Side-chain swaps in a minibinder against holo-[acyl-carrier-protein] synthase

The target is holo-[acyl-carrier-protein] synthase from Paenibacillus.

Target sequence: MIYGVGIDLQSVPQMDEAIGRQGERFLRKIFTPGEIAYCSKHRGAARHYAVRWAAKEAFYKAIGDVLPRKYGFLDVEVRNLPSGRPVLELHGSTGEAAAHYGLSFRISLSHSGDYALAQVLAIQEAGRAFPGLEPMREHAAGEAIRLC

Starting minibinder: SREEIEALYRAFERLLERARHADPEARPILRDEIVEVLQSLQEALASSGFDIEEYQEIMDELLRRLLAVLSRR

The two are predicted to dock like this:
Amino acid sequence: MIYGVGIDLQSVPQMDEAIGRQGERFLRKIFTPGEIAYCSKHRGAARHYAVRWAAKEAFYKAIGDVLPRKYGFLDVEVRNLPSGRPVLELHGSTGEAAAHYGLSFRISLSHSGDYALAQVLAIQEAGRAFPGLEPMREHAAGEAIRLC
Amino acid sequence: SREEIEALYRAFERLLERARHADPEARPILRDEIVEVLQSLQEALASSGFDIEEYQEIMDELLRRLLAVLSRR
Repeated sequence: MIYGVGIDLQSVPQMDEAIGRQGERFLRKIFTPGEIAYCSKHRGAARHYAVRWAAKEAFYKAIGDVLPRKYGFLDVEVRNLPSGRPVLELHGSTGEAAAHYGLSFRISLSHSGDYALAQVLAIQEAGRAFPGLEPMREHAAGEAIRLC
Repeated sequence: SREEIEALYRAFERLLERARHADPEARPILRDEIVEVLQSLQEALASSGFDIEEYQEIMDELLRRLLAVLSRR
């Protein structure tokens, strides 16, 4: 079952400009060490960074509509399989939440000319709604506060 | 709904054709409009009971067409 979807389009020249102006500190705020190592090996690294930024933005659009929480970009990593196919690897609290909710993700990354494009599809295990994933915490917390 | 999907697809087609023939100055504005339509279309497809493979085939084609138009500078 499709749980959520997102797309994002990024300018490669604008990414190149941001990298040039802000340097490594900017990269470390957004990209994992593995992503930096991968992108920096390539001539024209900006398009590799741009498509990874687009993937992170698309990811948060996909879960922002169906999960109530938003996590940082460093928890979301684009990795390349030996075949060259990109996948998402989730870390920290984002990875734990995705596993708890039974979510997996598919991504498509493309670039052409001055543009990078990413699509993220969040997939929930078939036939499974997560009982108790409605905002139980808010209801219970509100009742407990009133009683206290 | 199927009716909403068809309307969004027609809007995408019209905007894409305008972008193919647009001056470079107008293309960024049309690009942003096309992305907004695609975002609405992917949400409509995702909520309409398409299986994952059908959804991916449709969206992969639409995204490929967008990039092809944007790359024609």

Every structure and binding outcome here comes from computation, not experiment.

The first mutant, Arg31→Phe/Ile52→Arg/Ser71→Asp, ranks worse than the starting design, which remains the incumbent. Phe31 gives up a hydrogen bond to target Tyr115, and Asp71 loses one to target Ser112. Arg52 puts a positive charge beside the target's Arg106, where repulsion is plausible. Any of these could contribute.

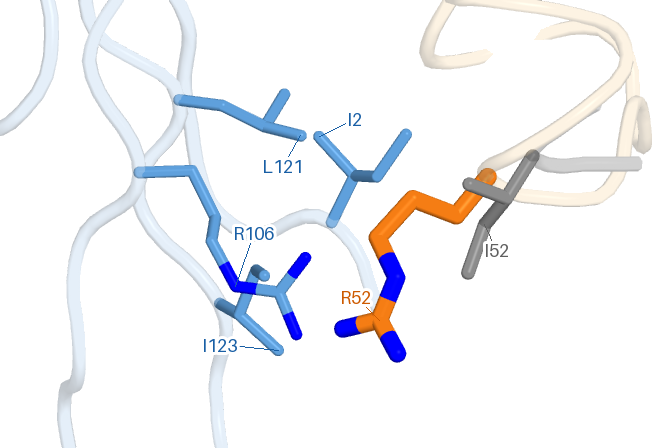
Ile52→Arg near target Ile2, Arg106, Leu121 and Ile123, with the old side chain gray, the new one orange and target residues blue. In every panel, a dashed line is a polar contact in that particular model; the text follows the consensus of the predictions, so the two can differ.

Leu63→His/Leu67→Ile/Ser71→His, all in the binder's third helix, is predicted to bind far more weakly. His63 gains a hydrogen bond to target Gln119, but sets a polar ring against the hydrophobic Ile7 and Leu117. Ile67, branched nearer the backbone than leucine, no longer reaches target Ser110 or Tyr115. These costs may outweigh the new bond.

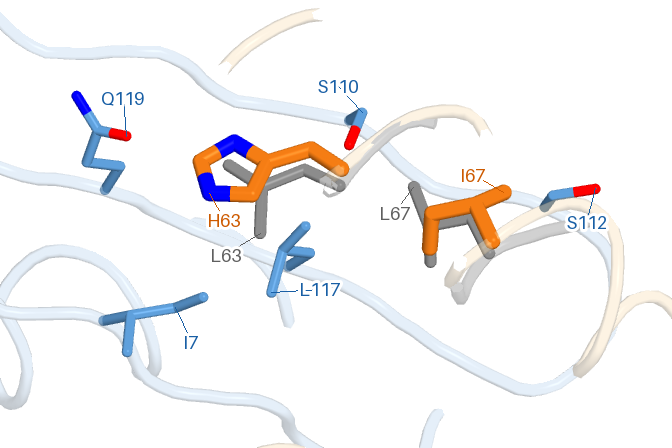
Leu67→Ile and Leu63→His with target Ile7, Ser110, Ser112, Leu117 and Gln119.

Tyr55→Ser, in the same helix, ranks far worse. The tyrosine lies against target Ile2, Val5 and Leu121 and hydrogen-bonds to Gln119. With serine, the model cannot place the binder reliably, which suggests that a small polar side chain leaves this greasy patch poorly covered.

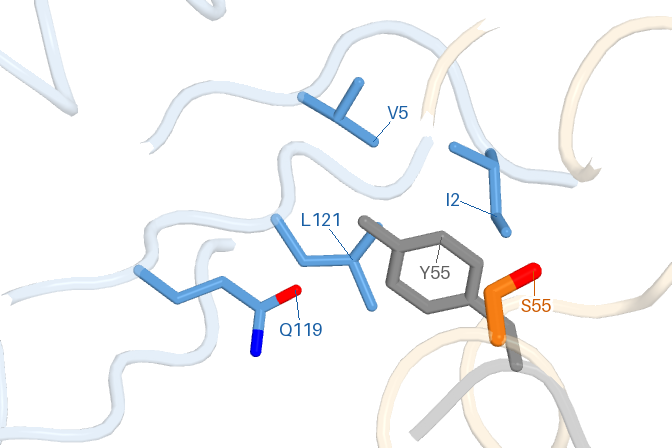
Tyr55→Ser laid onto the incumbent's pose, beside target Ile2, Val5, Gln119 and Leu121.

With Leu38→Trp/Glu53→Ala/Gln56→Glu, the ranking is about level, so the incumbent stays. Trp38 extends beyond target Ile7 to Leu117 and Gln119, and the binder shifts. Ala53 loses the salt bridge to target Arg106 while Glu56 takes it up, so gains and losses may cancel.

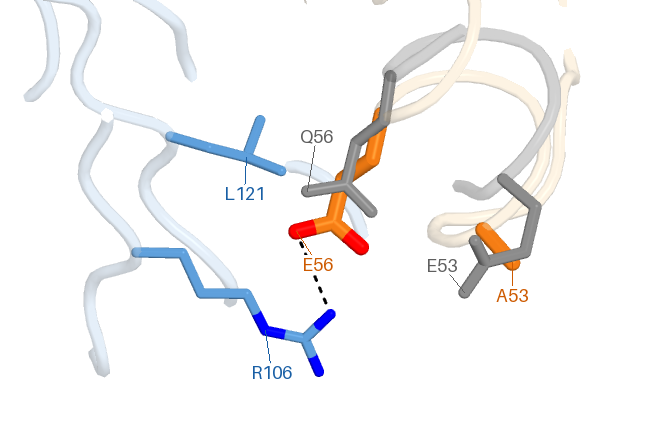
Gln56→Glu and Glu53→Ala with target Arg106 and Leu121.

Val35→Met, in the binder's second helix, is predicted to bind far more tightly and becomes the incumbent. Valine reaches only the target's Leu9, whereas the longer, flexible methionine lies along Ile7, Asp8 and Leu9. This swap stands alone, so the gain is its own, and fuller coverage of the strand is a plausible cause in this setting.

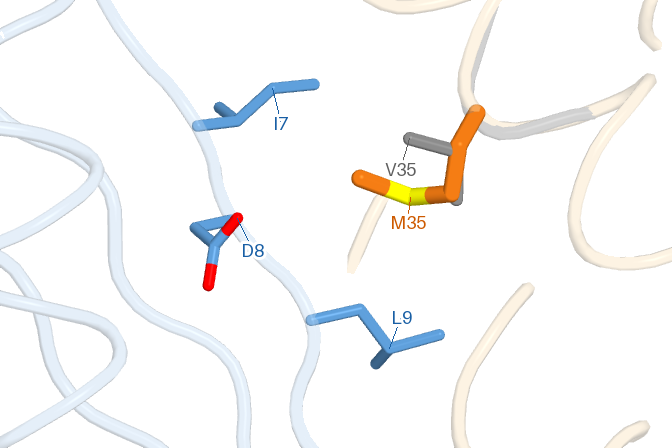
Val35→Met beside target Ile7, Asp8 and Leu9.

Gln42→Leu/Gln56→Leu/Leu63→Val ranks better, and all three swaps carry forward. Leu42 sits against target Val5 and Ile7 but cannot make glutamine's hydrogen bond to the Ile7 backbone. The binder's Gln39 now bonds to the backbone of both residues. Leu56 drops a hydrogen bond to target Arg106 while staying against Leu121, and Val63 retains target Leu117 and Gln119. The leucines may suit these hydrophobic neighbors, with Gln39 satisfying the strand's polar backbone.

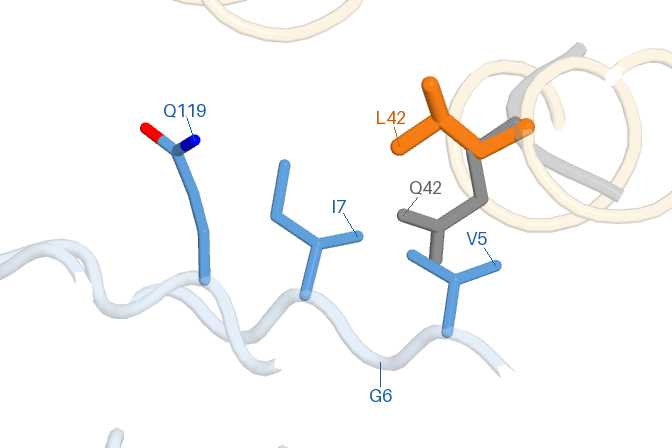
Gln42→Leu with target Val5, Gly6, Ile7 and Gln119.

By the model, Gln39→Leu/Glu53→Arg/Tyr55→Trp is far less likely to bind. Leu39 touches target Val5 and Ile7, but its side chain cannot hydrogen-bond to their backbone. Arg53 reverses a charge and forfeits the salt bridge to target Arg106, while Trp55 meets the same residues as tyrosine. The lost polar bonds are likely culprits, though the larger ring could also matter.

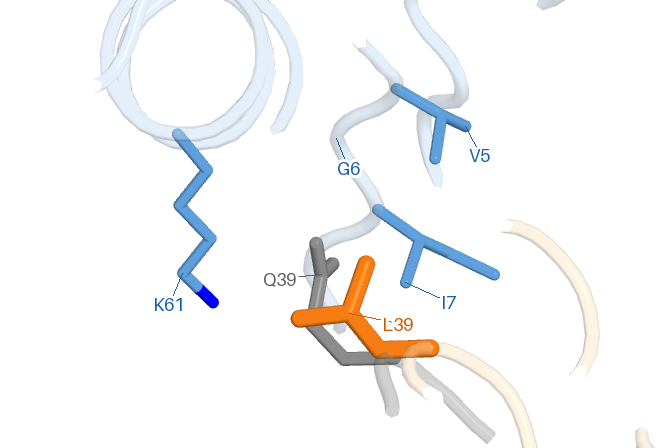
Gln39→Leu with target Val5, Gly6, Ile7 and Lys61.

Leu42→Phe/Glu43→Leu/Ser47→Leu ranks worse. Along the second helix, Phe42 keeps leucine's partners, Leu43 settles against target Val5, and Leu47 reaches target Arg137. The binder moves, however, and its Tyr55 leaves target Val5. The added bulk may disturb the existing fit.

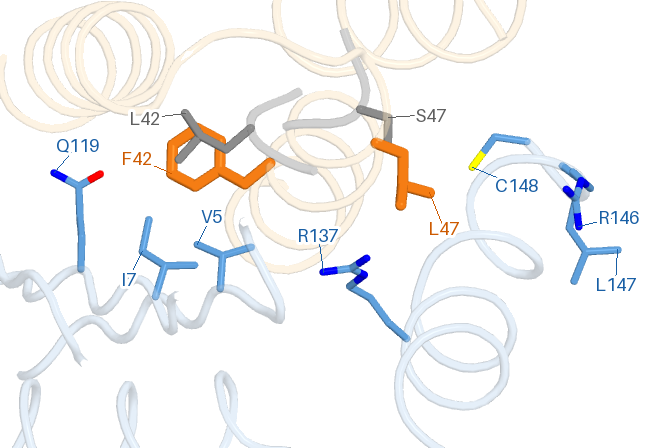
Leu42→Phe and Ser47→Leu with target residues including Val5, Ile7 and Arg137.

Arg65→Gln leaves predicted binding essentially unchanged and is not kept. Although the pose shifts, neither side chain makes lasting contact with the target from this spot on the third helix, which probably explains the indifference.

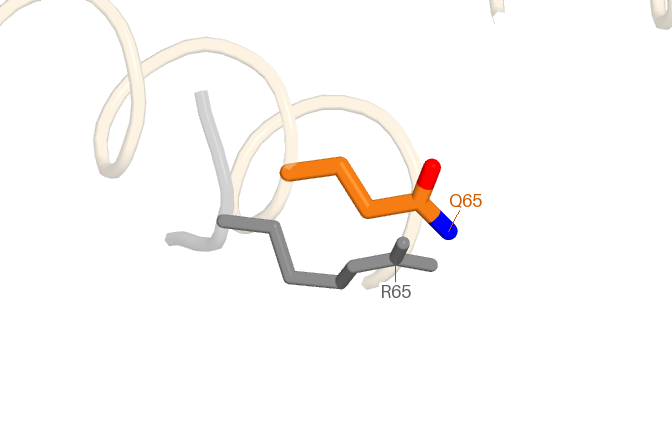
Arg65→Gln, with no target residue near enough to draw.

The mutant Leu38→Gln/Ala46→Gln/Ile52→Leu is predicted to bind more weakly. Gln46 gains a hydrogen bond to the backbone of target Tyr3, but Gln38 puts a polar amide against target Ile7. Leu52 keeps target Ile123 and loses Ile2, and the binder's Glu53 loses its salt bridge. The new bond apparently does not make up for the rest.

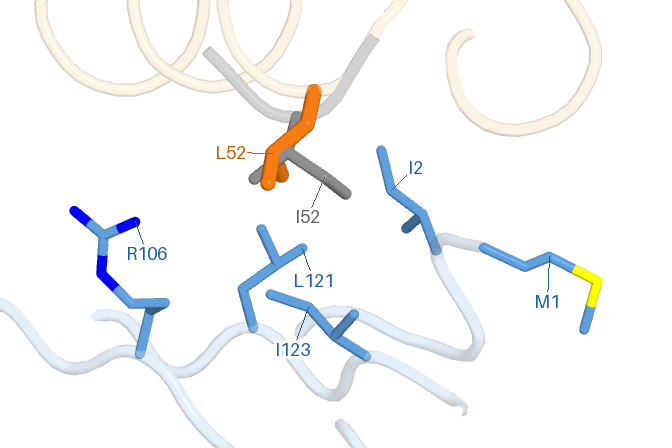
Ile52→Leu with target Met1, Ile2, Arg106, Leu121 and Ile123.

Tyr55→Ile ranks about the same, leaving the incumbent in place. Isoleucine still meets target Ile2 and Leu121, while the binder's Met59 takes over the contact with target Val5. Read beside the serine result, this suggests that the position needs some hydrophobic bulk but can do without an aromatic ring.

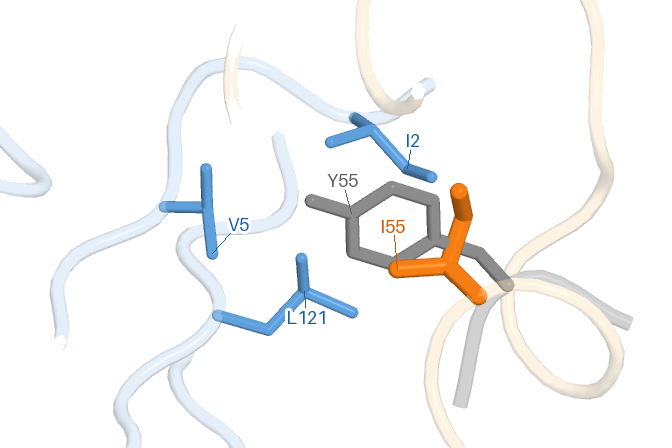
Tyr55→Ile beside target Ile2, Val5 and Leu121.

For Glu43→Ser, the ranking hardly moves and the incumbent holds. Both side chains only graze target Val5, so the negative charge seems to contribute little here.

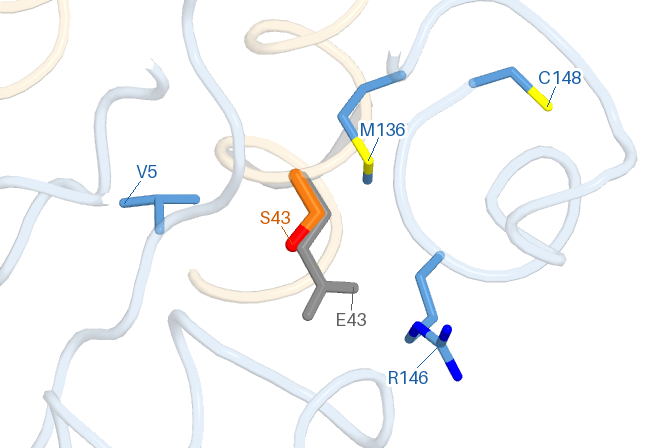
Glu43→Ser with target Val5, Met136, Arg146 and Cys148.

Phe50→Tyr, in a binder loop, is about as likely to bind, by the model, and is set aside. Either ring merely brushes target Ile2, and the added hydroxyl finds no partner on the target.

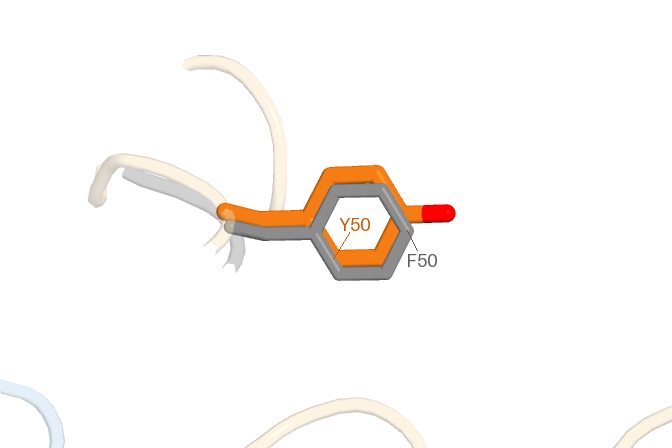
Phe50→Tyr, with no target residue within drawing distance.

Met35→Leu/Val63→Leu/Leu67→Phe ranks worse. Leu35 keeps target Ile7 and Leu9 but loses Asp8. Meanwhile Leu63 adds target Ile7, and Phe67 adds target Ser110 and His111. The contacts do not clearly explain the decline, and touching more of the target evidently guarantees nothing.

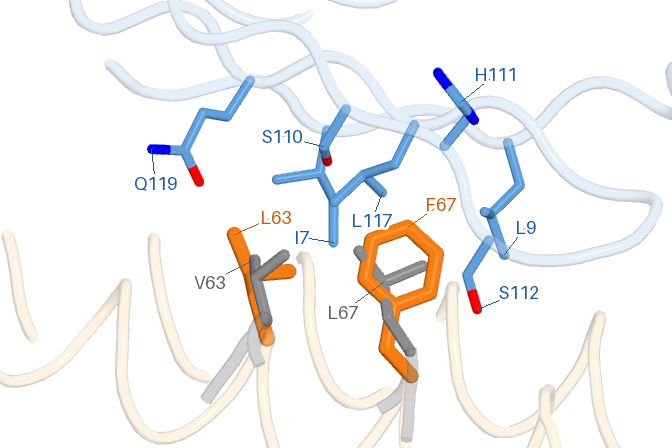
Leu67→Phe and Val63→Leu with target residues including Ile7, Ser110, His111 and Leu117.

Met35→Thr/Leu56→Glu/Leu70→Val comes out roughly even with the incumbent and is not adopted. Thr35 touches only target Ile7, and Val70 keeps target Tyr115 but loses Leu9. Glu56 replaces the binder's Glu53 as the partner of target Arg106, and binder Ser71 gains a hydrogen bond to target Ser112. These polar bonds may offset the smaller side chains, or methionine's reach may matter less in this setting.

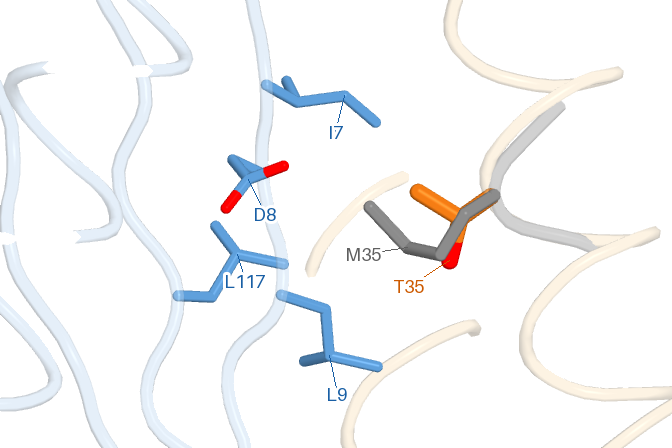
Met35→Thr with target Ile7, Asp8, Leu9 and Leu117.

Leu45→Met/Ile52→Ala/Tyr55→Ile is predicted to bind more tightly and takes over as the incumbent. Position 45 has no stable target contact before or after. Ala52 only skims target Ile2 and Ile123, where isoleucine rested, and Ile55 keeps just target Leu121. On the second helix, though, Met35 gains target Leu117, Glu43 meets target Val5, and Ala46 meets target Ile2. Smaller side chains may let that helix settle closer, but no single swap can take the credit, and Tyr55→Ile alone is neutral.

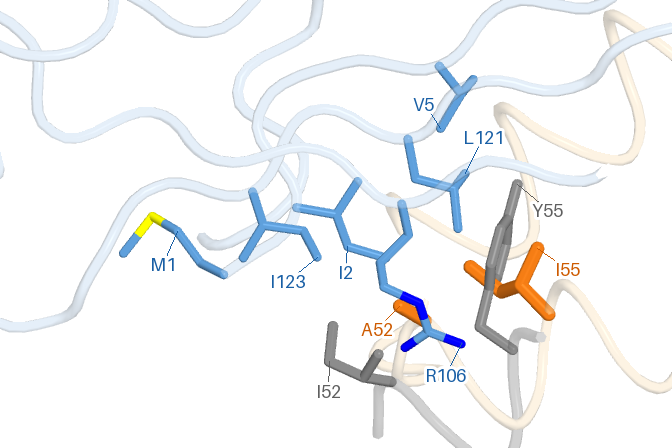
Ile52→Ala and Tyr55→Ile with target residues including Ile2, Val5, Leu121 and Ile123.

That mutant is the best design overall. It carries Val35→Met/Gln42→Leu/Leu45→Met/Ile52→Ala/Tyr55→Ile/Gln56→Leu/Leu63→Val, ranks far better than the start, and has a confidently predicted interface.

Final sequence: SREEIEALYRAFERLLERARHADPEARPILRDEIMEVLQSLLEAMASSGFDAEEILEIMDELVRRLLAVLSRR

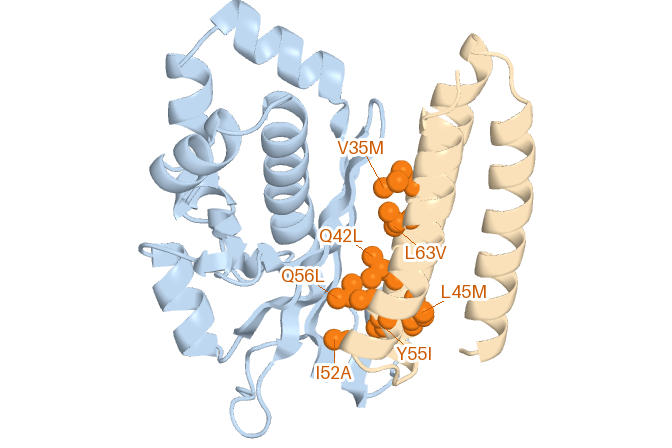
The final complex, with the target pale blue, the binder pale orange and side chains that differ from the start as orange spheres.

The predictions favor a binder that lays two largely hydrophobic helix faces across the target's strands. On the second helix, methionine at 35 has the clearest support, stretching along target Ile7, Asp8 and Leu9, although threonine is tolerated alongside other swaps. Binder Leu38 and Leu42 cover the target's Val5 and Ile7 patch, while binder Gln39 supplies an amide for the backbone there. Binder Arg31 hydrogen-bonds to target Tyr115.

On the third helix, the favored side chains are medium-sized and hydrophobic: Ile55 and Leu56 against target Leu121, Val63 against target Leu117, Leu67 beside target Ser110 to Ser112, and Leu70 against target Tyr115. Position 52 can be as small as alanine. Polar groups complete the modelled interface, with binder Asp60 bonding to target Ser108 and Gln119, and binder Ser71 to target Ser112. Single swaps at binder positions 43, 50 and 65 make little difference.

The clearest thing to avoid is a small polar residue such as serine at 55. Less certainly, because the swaps come in groups, the predictions disfavor positive charge near target Arg106, losing the amide at 39, polar side chains at 38 or 63, and phenylalanine at 42 or 67.